# Minibinder design against a HotDog ACOT-type domain

The target is a HotDog ACOT-type domain-containing protein from Flavobacteriales.

Target sequence: MHVASPQIDPRIRPTSRFSFTVFPDSLNYAGTLFGGKLLAEMDLAASNAARKLLYKTPCDGLVTVHLSEVNFKSPGMLGDIVEIACTVNELGRTSITVDTRVTKESREGVCGLICTARFVFVALQNGKPFAHNLAESLS

Starting binder: MPLVEFEYKNYRVKAYDAAEAFGAPSAGSGSYILIITPKDGSKINLSDDDLKEIVEEFFEKYKEKFS

Computed backbone of the complex, before any changes:
Amino acid sequence: MHVASPQIDPRIRPTSRFSFTVFPDSLNYAGTLFGGKLLAEMDLAASNAARKLLYKTPCDGLVTVHLSEVNFKSPGMLGDIVEIACTVNELGRTSITVDTRVTKESREGVCGLICTARFVFVALQNGKPFAHNLAESLS
Amino acid sequence: MPLVEFEYKNYRVKAYDAAEAFGAPSAGSGSYILIITPKDGSKINLSDDDLKEIVEEFFEKYKEKFS
Repeated sequence: MHVASPQIDPRIRPTSRFSFTVFPDSLNYAGTLFGGKLLAEMDLAASNAARKLLYKTPCDGLVTVHLSEVNFKSPGMLGDIVEIACTVNELGRTSITVDTRVTKESREGVCGLICTARFVFVALQNGKPFAHNLAESLS
Repeated sequence: MPLVEFEYKNYRVKAYDAAEAFGAPSAGSGSYILIITPKDGSKINLSDDDLKEIVEEFFEKYKEKFS
């Protein structure tokens, strides 16, 4: 007997896309996009994707539980337009997992993958983990 | 520097103010980021219940330290 795992219906997988240009104040000493800046933008983008699912629930907060899954492929460079694409891929009872994909386009029109990362959030109500039950509320 | 640090099973958990951890204004993910690392180099294998318990312990430790 095959036990089916819960799967997110593609119609309920909110995506968020954020873009920004790499300016000089975003560079480290090696002349590439500062990693802390990038991670902050990724956390924001991923949290917004999660928040869209929680908008009509009693949830009043999120905690980022960062698991070590950041995979860098290439650096961001001055003048690149960076896009962060976020997809909600898993729903726990209190948790929401968001996969992020960061791409760039140079001023010459050359595209590339900067990194991918997986963010896990725990939904809160009144400072406690909140069982959102989003996977179970969908039929 | 982490707000609190504790162990959960074979993991070390460090909780940070999000703005301080990234060196930038934290957006809307909330004020905290928890960094969880295995102490023995193993792959992270945490259930939803584990994550719930970790967050609960974070708030308990935070309250004890800063109340």

All structures and binding effects here are computed estimates, and none has been tested experimentally.

## The second helix and the loop before strand 3

The first variant, V55→A, is predicted to bind far worse than the starting design. V55, on the binder's second helix, rests against the target's V122 and P129, and with alanine the model finds no reliable bound arrangement. The branched side chain probably fills a hydrophobic space that a methyl group cannot. The starting design remains the template, meaning the best design so far, on which each variant is built.

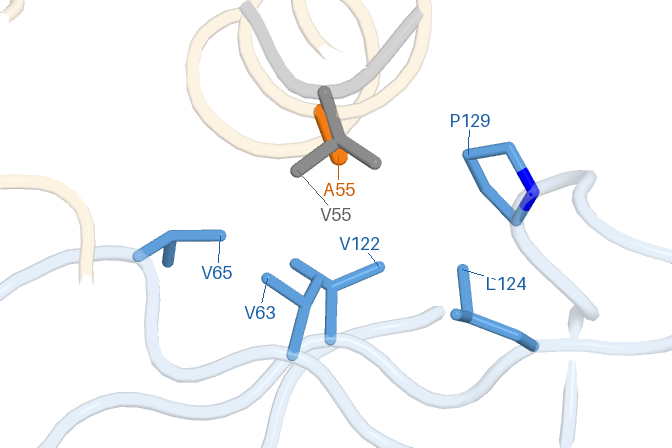
V55→A near the target's V122 and P129, with the old side chain in gray, the new one in orange and target residues in blue. Throughout, dashed lines are the polar contacts of just the one model drawn; the text goes by what most predictions agree on, which may be fewer bonds.

S31→R is predicted to improve binding. The serine, in the loop before the binder's third strand, has no consistent partner, whereas arginine forms a salt bridge with the target's D43 and a hydrogen bond to its T64. These gains apparently outweigh bringing a positive charge close to the target's R51. R31 enters the template.

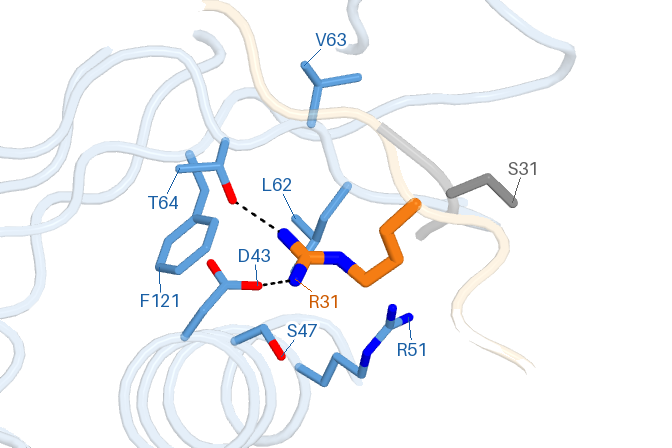
S31→R with the target's D43, R51 and T64.

The combination R31→I, D48→Y and E56→M is strongly disfavored by the calculation. Isoleucine cannot supply R31's polar contacts. On the second helix, D48 normally hydrogen-bonds to the target's S95 and to the backbone from R93 to S95, while E56 lies against the target's P129. No dependable complex emerges. Losing the polar anchors is a plausible cause, though the substitutions cannot be judged separately, and none is kept.

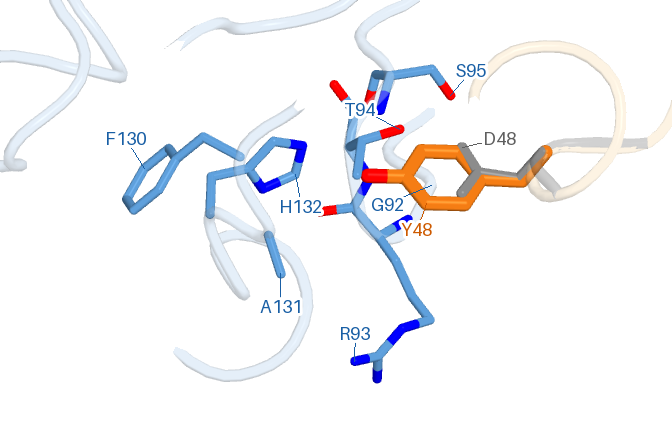
D48→Y near the target's R93, T94 and S95, with the variant laid onto the earlier design's pose.

## The first helix and the target's helical face

With F22→I, A24→W and F59→S, the binder is much less likely to bind, by the model. In the template, F22 on the first helix covers the target's L39, A40 and D43, and loop residue A24 grazes its G36. F59, on the second helix, meets the target's V63, L124 and G127. The variant cannot be placed with confidence, perhaps because it strips aromatic packing from both helices while adding bulk at 24. The template stands.

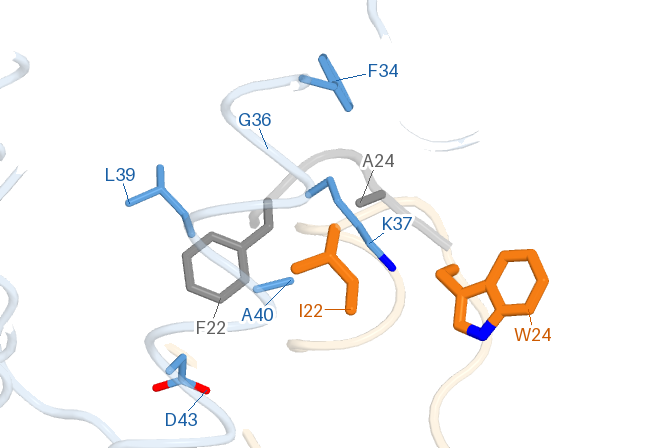
F22→I and A24→W near the target's G36, L39, A40 and D43, with the variant overlaid on the earlier pose.

F22→E alone is predicted to bind worse. Glutamate still touches the target's A40, but loses L39 and puts a negative charge beside D43. The binder shifts, and its I44 picks up the target's H66. Charge repulsion and reduced nonpolar coverage could both contribute, so F22 stays.

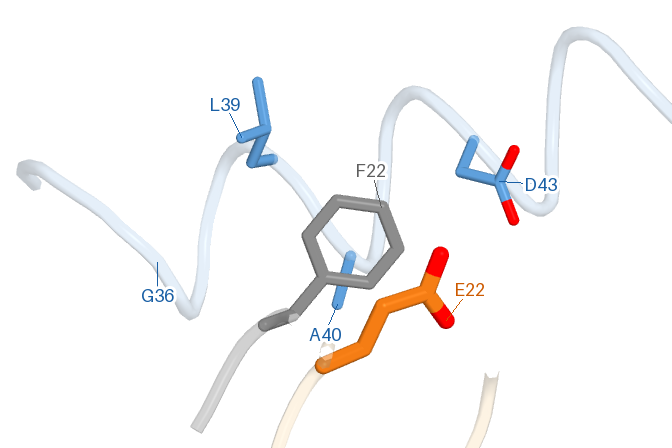
F22→E beside the target's L39, A40 and D43.

## The paired strand and the second helix

Together, L34→M and L51→T are predicted to impair binding. Binder residue 34 belongs to the strand that pairs with the target's sheet. Methionine preserves leucine's packing against the target's V63 and V65 and its backbone bonding to T64, and adds backbone bonding to H66. On the second helix, threonine loses L51's faint contact with the target's V65. The contacts do not clearly explain the decline, although a smaller, more polar residue at 51 may suit this hydrophobic area poorly. Both leucines are retained.

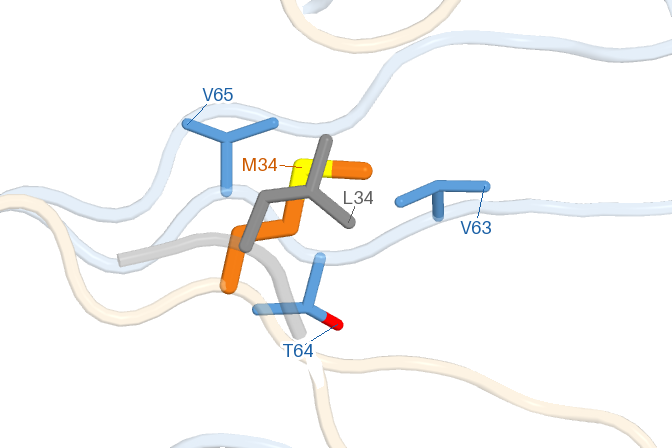
L34→M against the target's V63, T64 and V65.

The calculation favors I33→V, D48→E and K52→A as a set. Valine still sits on the target's T64, and alanine still meets its P129. Glutamate keeps hydrogen bonds to the target's S95 side chain and the R93 and T94 backbone, though not to the S95 backbone. No new contact accounts for the gain, but the shorter side chains at 33 and 52 appear sufficient. All three go into the template.

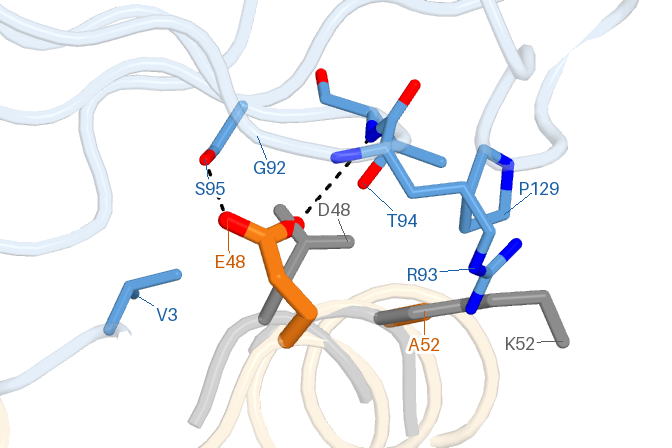
D48→E and K52→A with the target's R93, T94, S95 and P129.

E48→L with E56→Y is predicted to bind far worse, and the model no longer settles on a convincing complex. Leucine has no oxygen atoms to accept the hydrogen bonds that E48 makes around the target's R93, T94 and S95. Tyrosine also adds bulk where E56 meets the target's P129. As with the earlier tyrosine at 48, the result suggests a need for a carboxylate there, but position 56 again changes alongside it. Neither substitution is adopted.

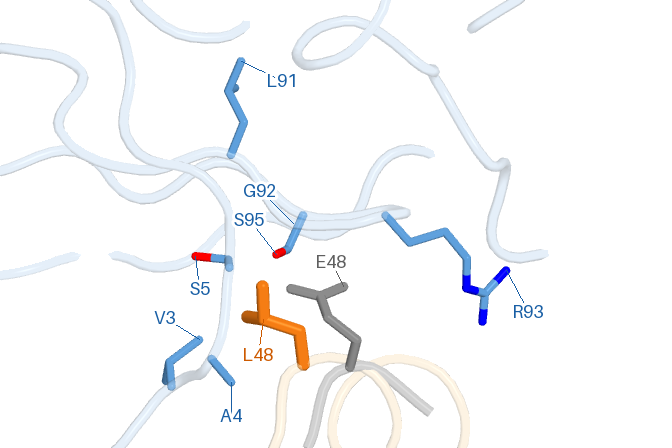
E48→L near the target's G92, R93 and S95.

## The helical face and the loop around R93

The variant carrying F22→H, A24→I and D49→L is less likely to bind, by the model. Histidine keeps the phenylalanine's neighbors and hydrogen-bonds to the target's D43, while isoleucine makes firmer contact with its A40. On the second helix, however, leucine removes D49's salt bridge to the target's R93, and the binder's E48 loses its hold on the R93 and T94 backbone. That loosening may outweigh the additions, which include closer contact along the paired strand. The template is unchanged.

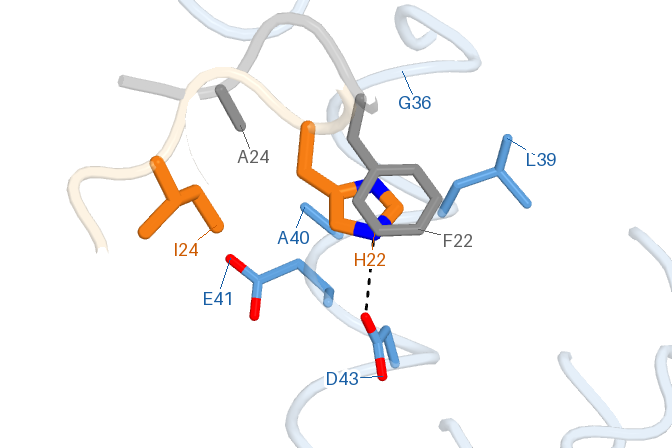
F22→H and A24→I near the target's L39, A40 and D43.

Predicted binding also falls with F22→W, I44→V and F59→W. Tryptophan at 22 retains the existing contacts, reaches the target's F119 and hydrogen-bonds to its D43. Loop residue 44 makes only glancing contacts before and after. Tryptophan at 59 keeps the target's G127 but loses V63 and L124, which suggests that the larger ring fits this hydrophobic patch less well. Blame cannot be assigned to one substitution, and the set is dropped.

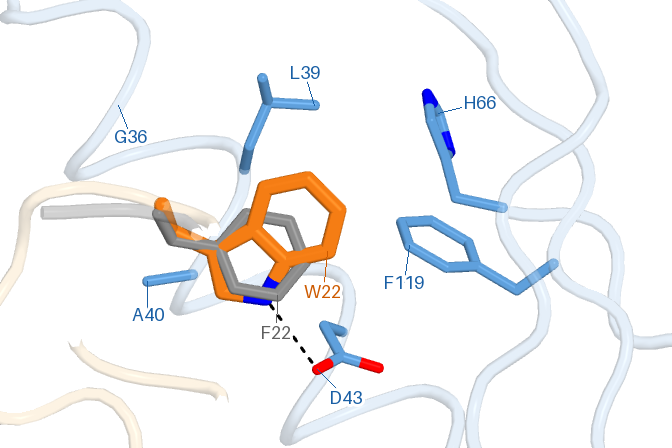
F22→W with the target's L39, A40, D43 and F119.

A18→H, G28→P and E48→D together are predicted to bind better. On the first helix, histidine reaches where alanine does not, lying against the target's A40, D43 and L44 and hydrogen-bonding to D43. Aspartate at 48 restores packing on the target's R93 and the bond to the S95 backbone. Residue 28 has no stable contact in either form here, though proline may stiffen its loop. Any of these could help, and this variant becomes the template.

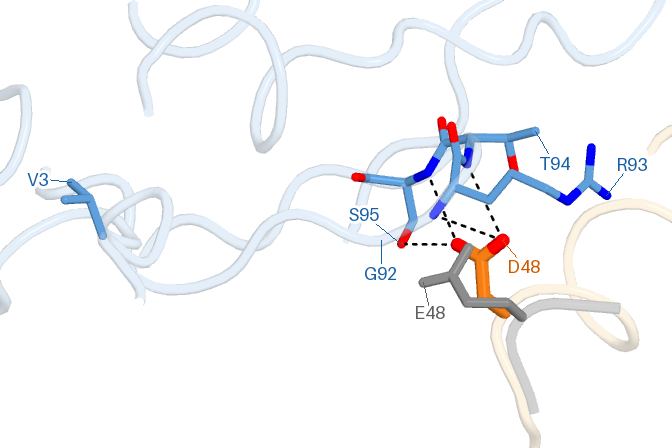
E48→D with the target's G92, R93, T94 and S95.

## The flanking loops and the core contacts

A24→V plus I44→F is favored by the calculation. Valine lightly brushes the target's G36 and K37 as well as the A40 that alanine approaches. Phenylalanine lies against the target's H66, as isoleucine does, and its flat ring may suit the histidine better. The contacts change too little to establish a cause. Both substitutions are carried forward.

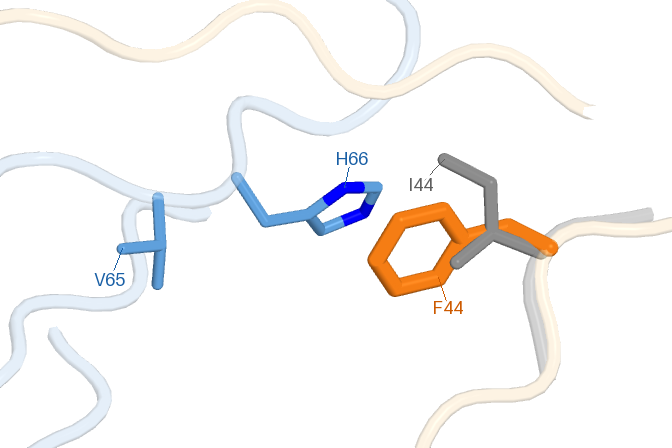
I44→F beside the target's V65 and H66.

F22→Q with K43→L is predicted to impair binding severely. Binder loop residue 43 makes no lasting contact either way. Glutamine hydrogen-bonds to the target's D43 and A40 backbone but gives up L39. The binder's H18 also loses the target's A40 and L44, and its L34 loses V65, despite new backbone pairing with H66. Extra hydrogen bonds seem a poor exchange for this packing, and the template is kept.

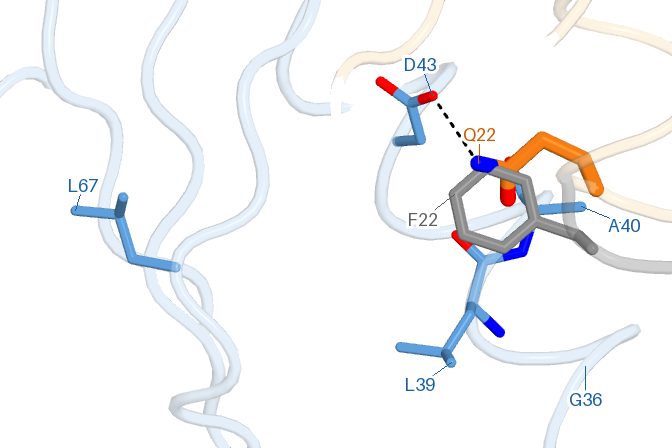
F22→Q near the target's L39, A40 and D43.

The model makes binding much less likely for H18→N, R31→F and L34→H. Asparagine only skims the target's D43, losing histidine's broader coverage. R31, which in this template touches the target's L44 and hydrogen-bonds to S47, gives way to a phenylalanine that pairs with T64 through its backbone. Histidine at 34 loses all of leucine's steady contacts, and T64's backbone partners switch from binder residues 32 and 34 to 31 and 33. The strand appears to slip out of register, and none of these changes is retained.

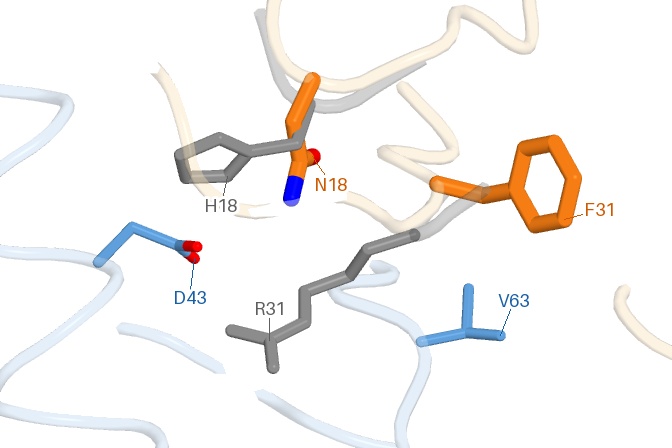
R31→F and H18→N near the target's D43 and V63, with the old binder laid onto the new pose.

## The outer surface and the rim at P129

The substitutions D17→T, T37→E and K63→D are predicted to improve binding. They lie on the binder's second strand, third strand and second helix, respectively, and none touches the target consistently before or after. Contacts therefore offer no explanation, although a more negative overall charge or an effect on the fold is possible. All three join the template.

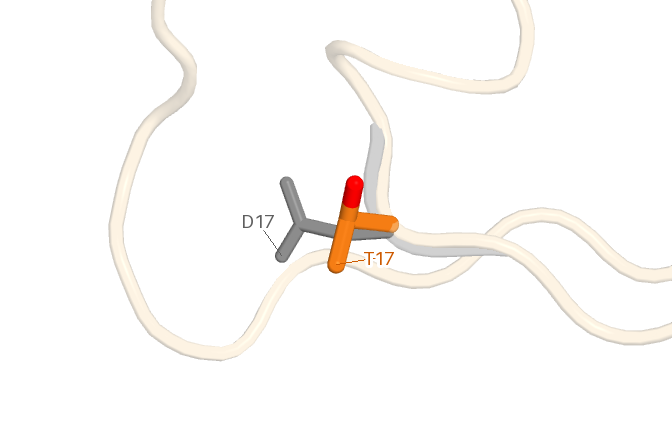
D17→T, with no target residue close enough to be drawn.

E56→A leaves predicted binding essentially unchanged. Alanine touches the target's P129 just as glutamate does, so the carboxylate seems dispensable. This makes the lost charge at 56 a less likely explanation for the earlier setbacks, though it does not show that methionine or tyrosine would fit. The template keeps E56.

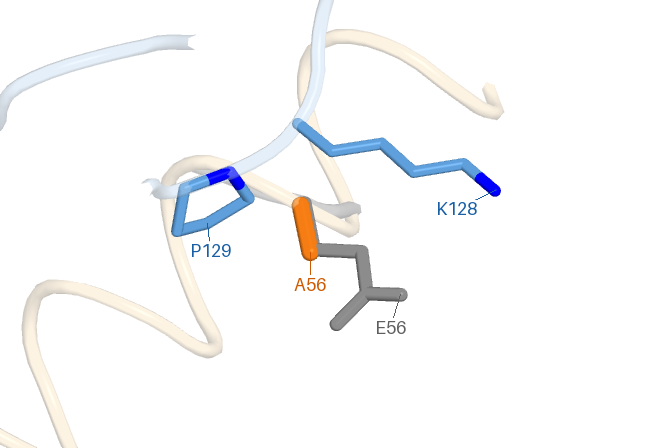
E56→A next to the target's K128 and P129.

## The complete interface

The best design is the template completed by D17→T, T37→E and K63→D. It is predicted to bind far better than the start, with a confidently modeled interface.

Final binder: MPLVEFEYKNYRVKAYTHAEAFGVPSAPSGRYVLIIEPKDGSKFNLSDDDLAEIVEEFFEKYDEKFS

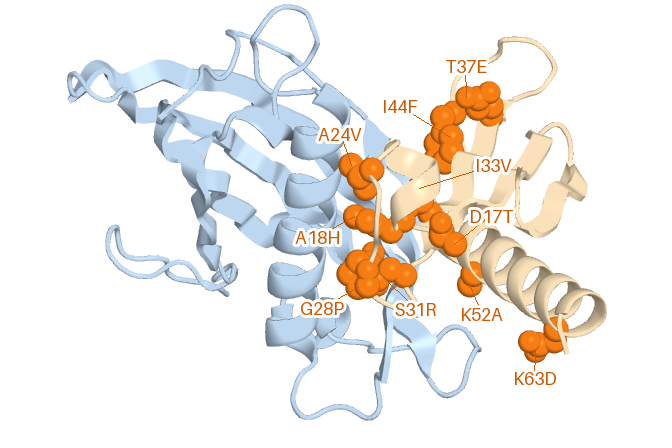
The final complex, with the target in pale blue, the binder in pale orange and side chains that differ from the start as orange spheres.

The predictions favor a binder strand whose Y32 and L34 pair with the backbone of the target's T64, with hydrophobic side chains at 34 and 36 covering its V63 and V65. Beside it, the second helix does best with V55 and F59 against the patch formed by the target's V63, V122, L124 and P129. Alanine suffices at binder positions 52 and 56.

On the target's helix, the preferred arrangement is F22 over L39 and A40, with H18 and R31 as polar partners for D43. Around the target's R93, the calculation favors aspartate or glutamate at 48 to accept hydrogen bonds, and D49 for the salt bridge.

The clearest things to avoid, by these predictions, are shrinking V55 to alanine and placing a negative charge at 22. Variants that replace F22 or F59, or remove the charge at 31, 48 or 49, are also disfavored, though most of that evidence comes from combined substitutions.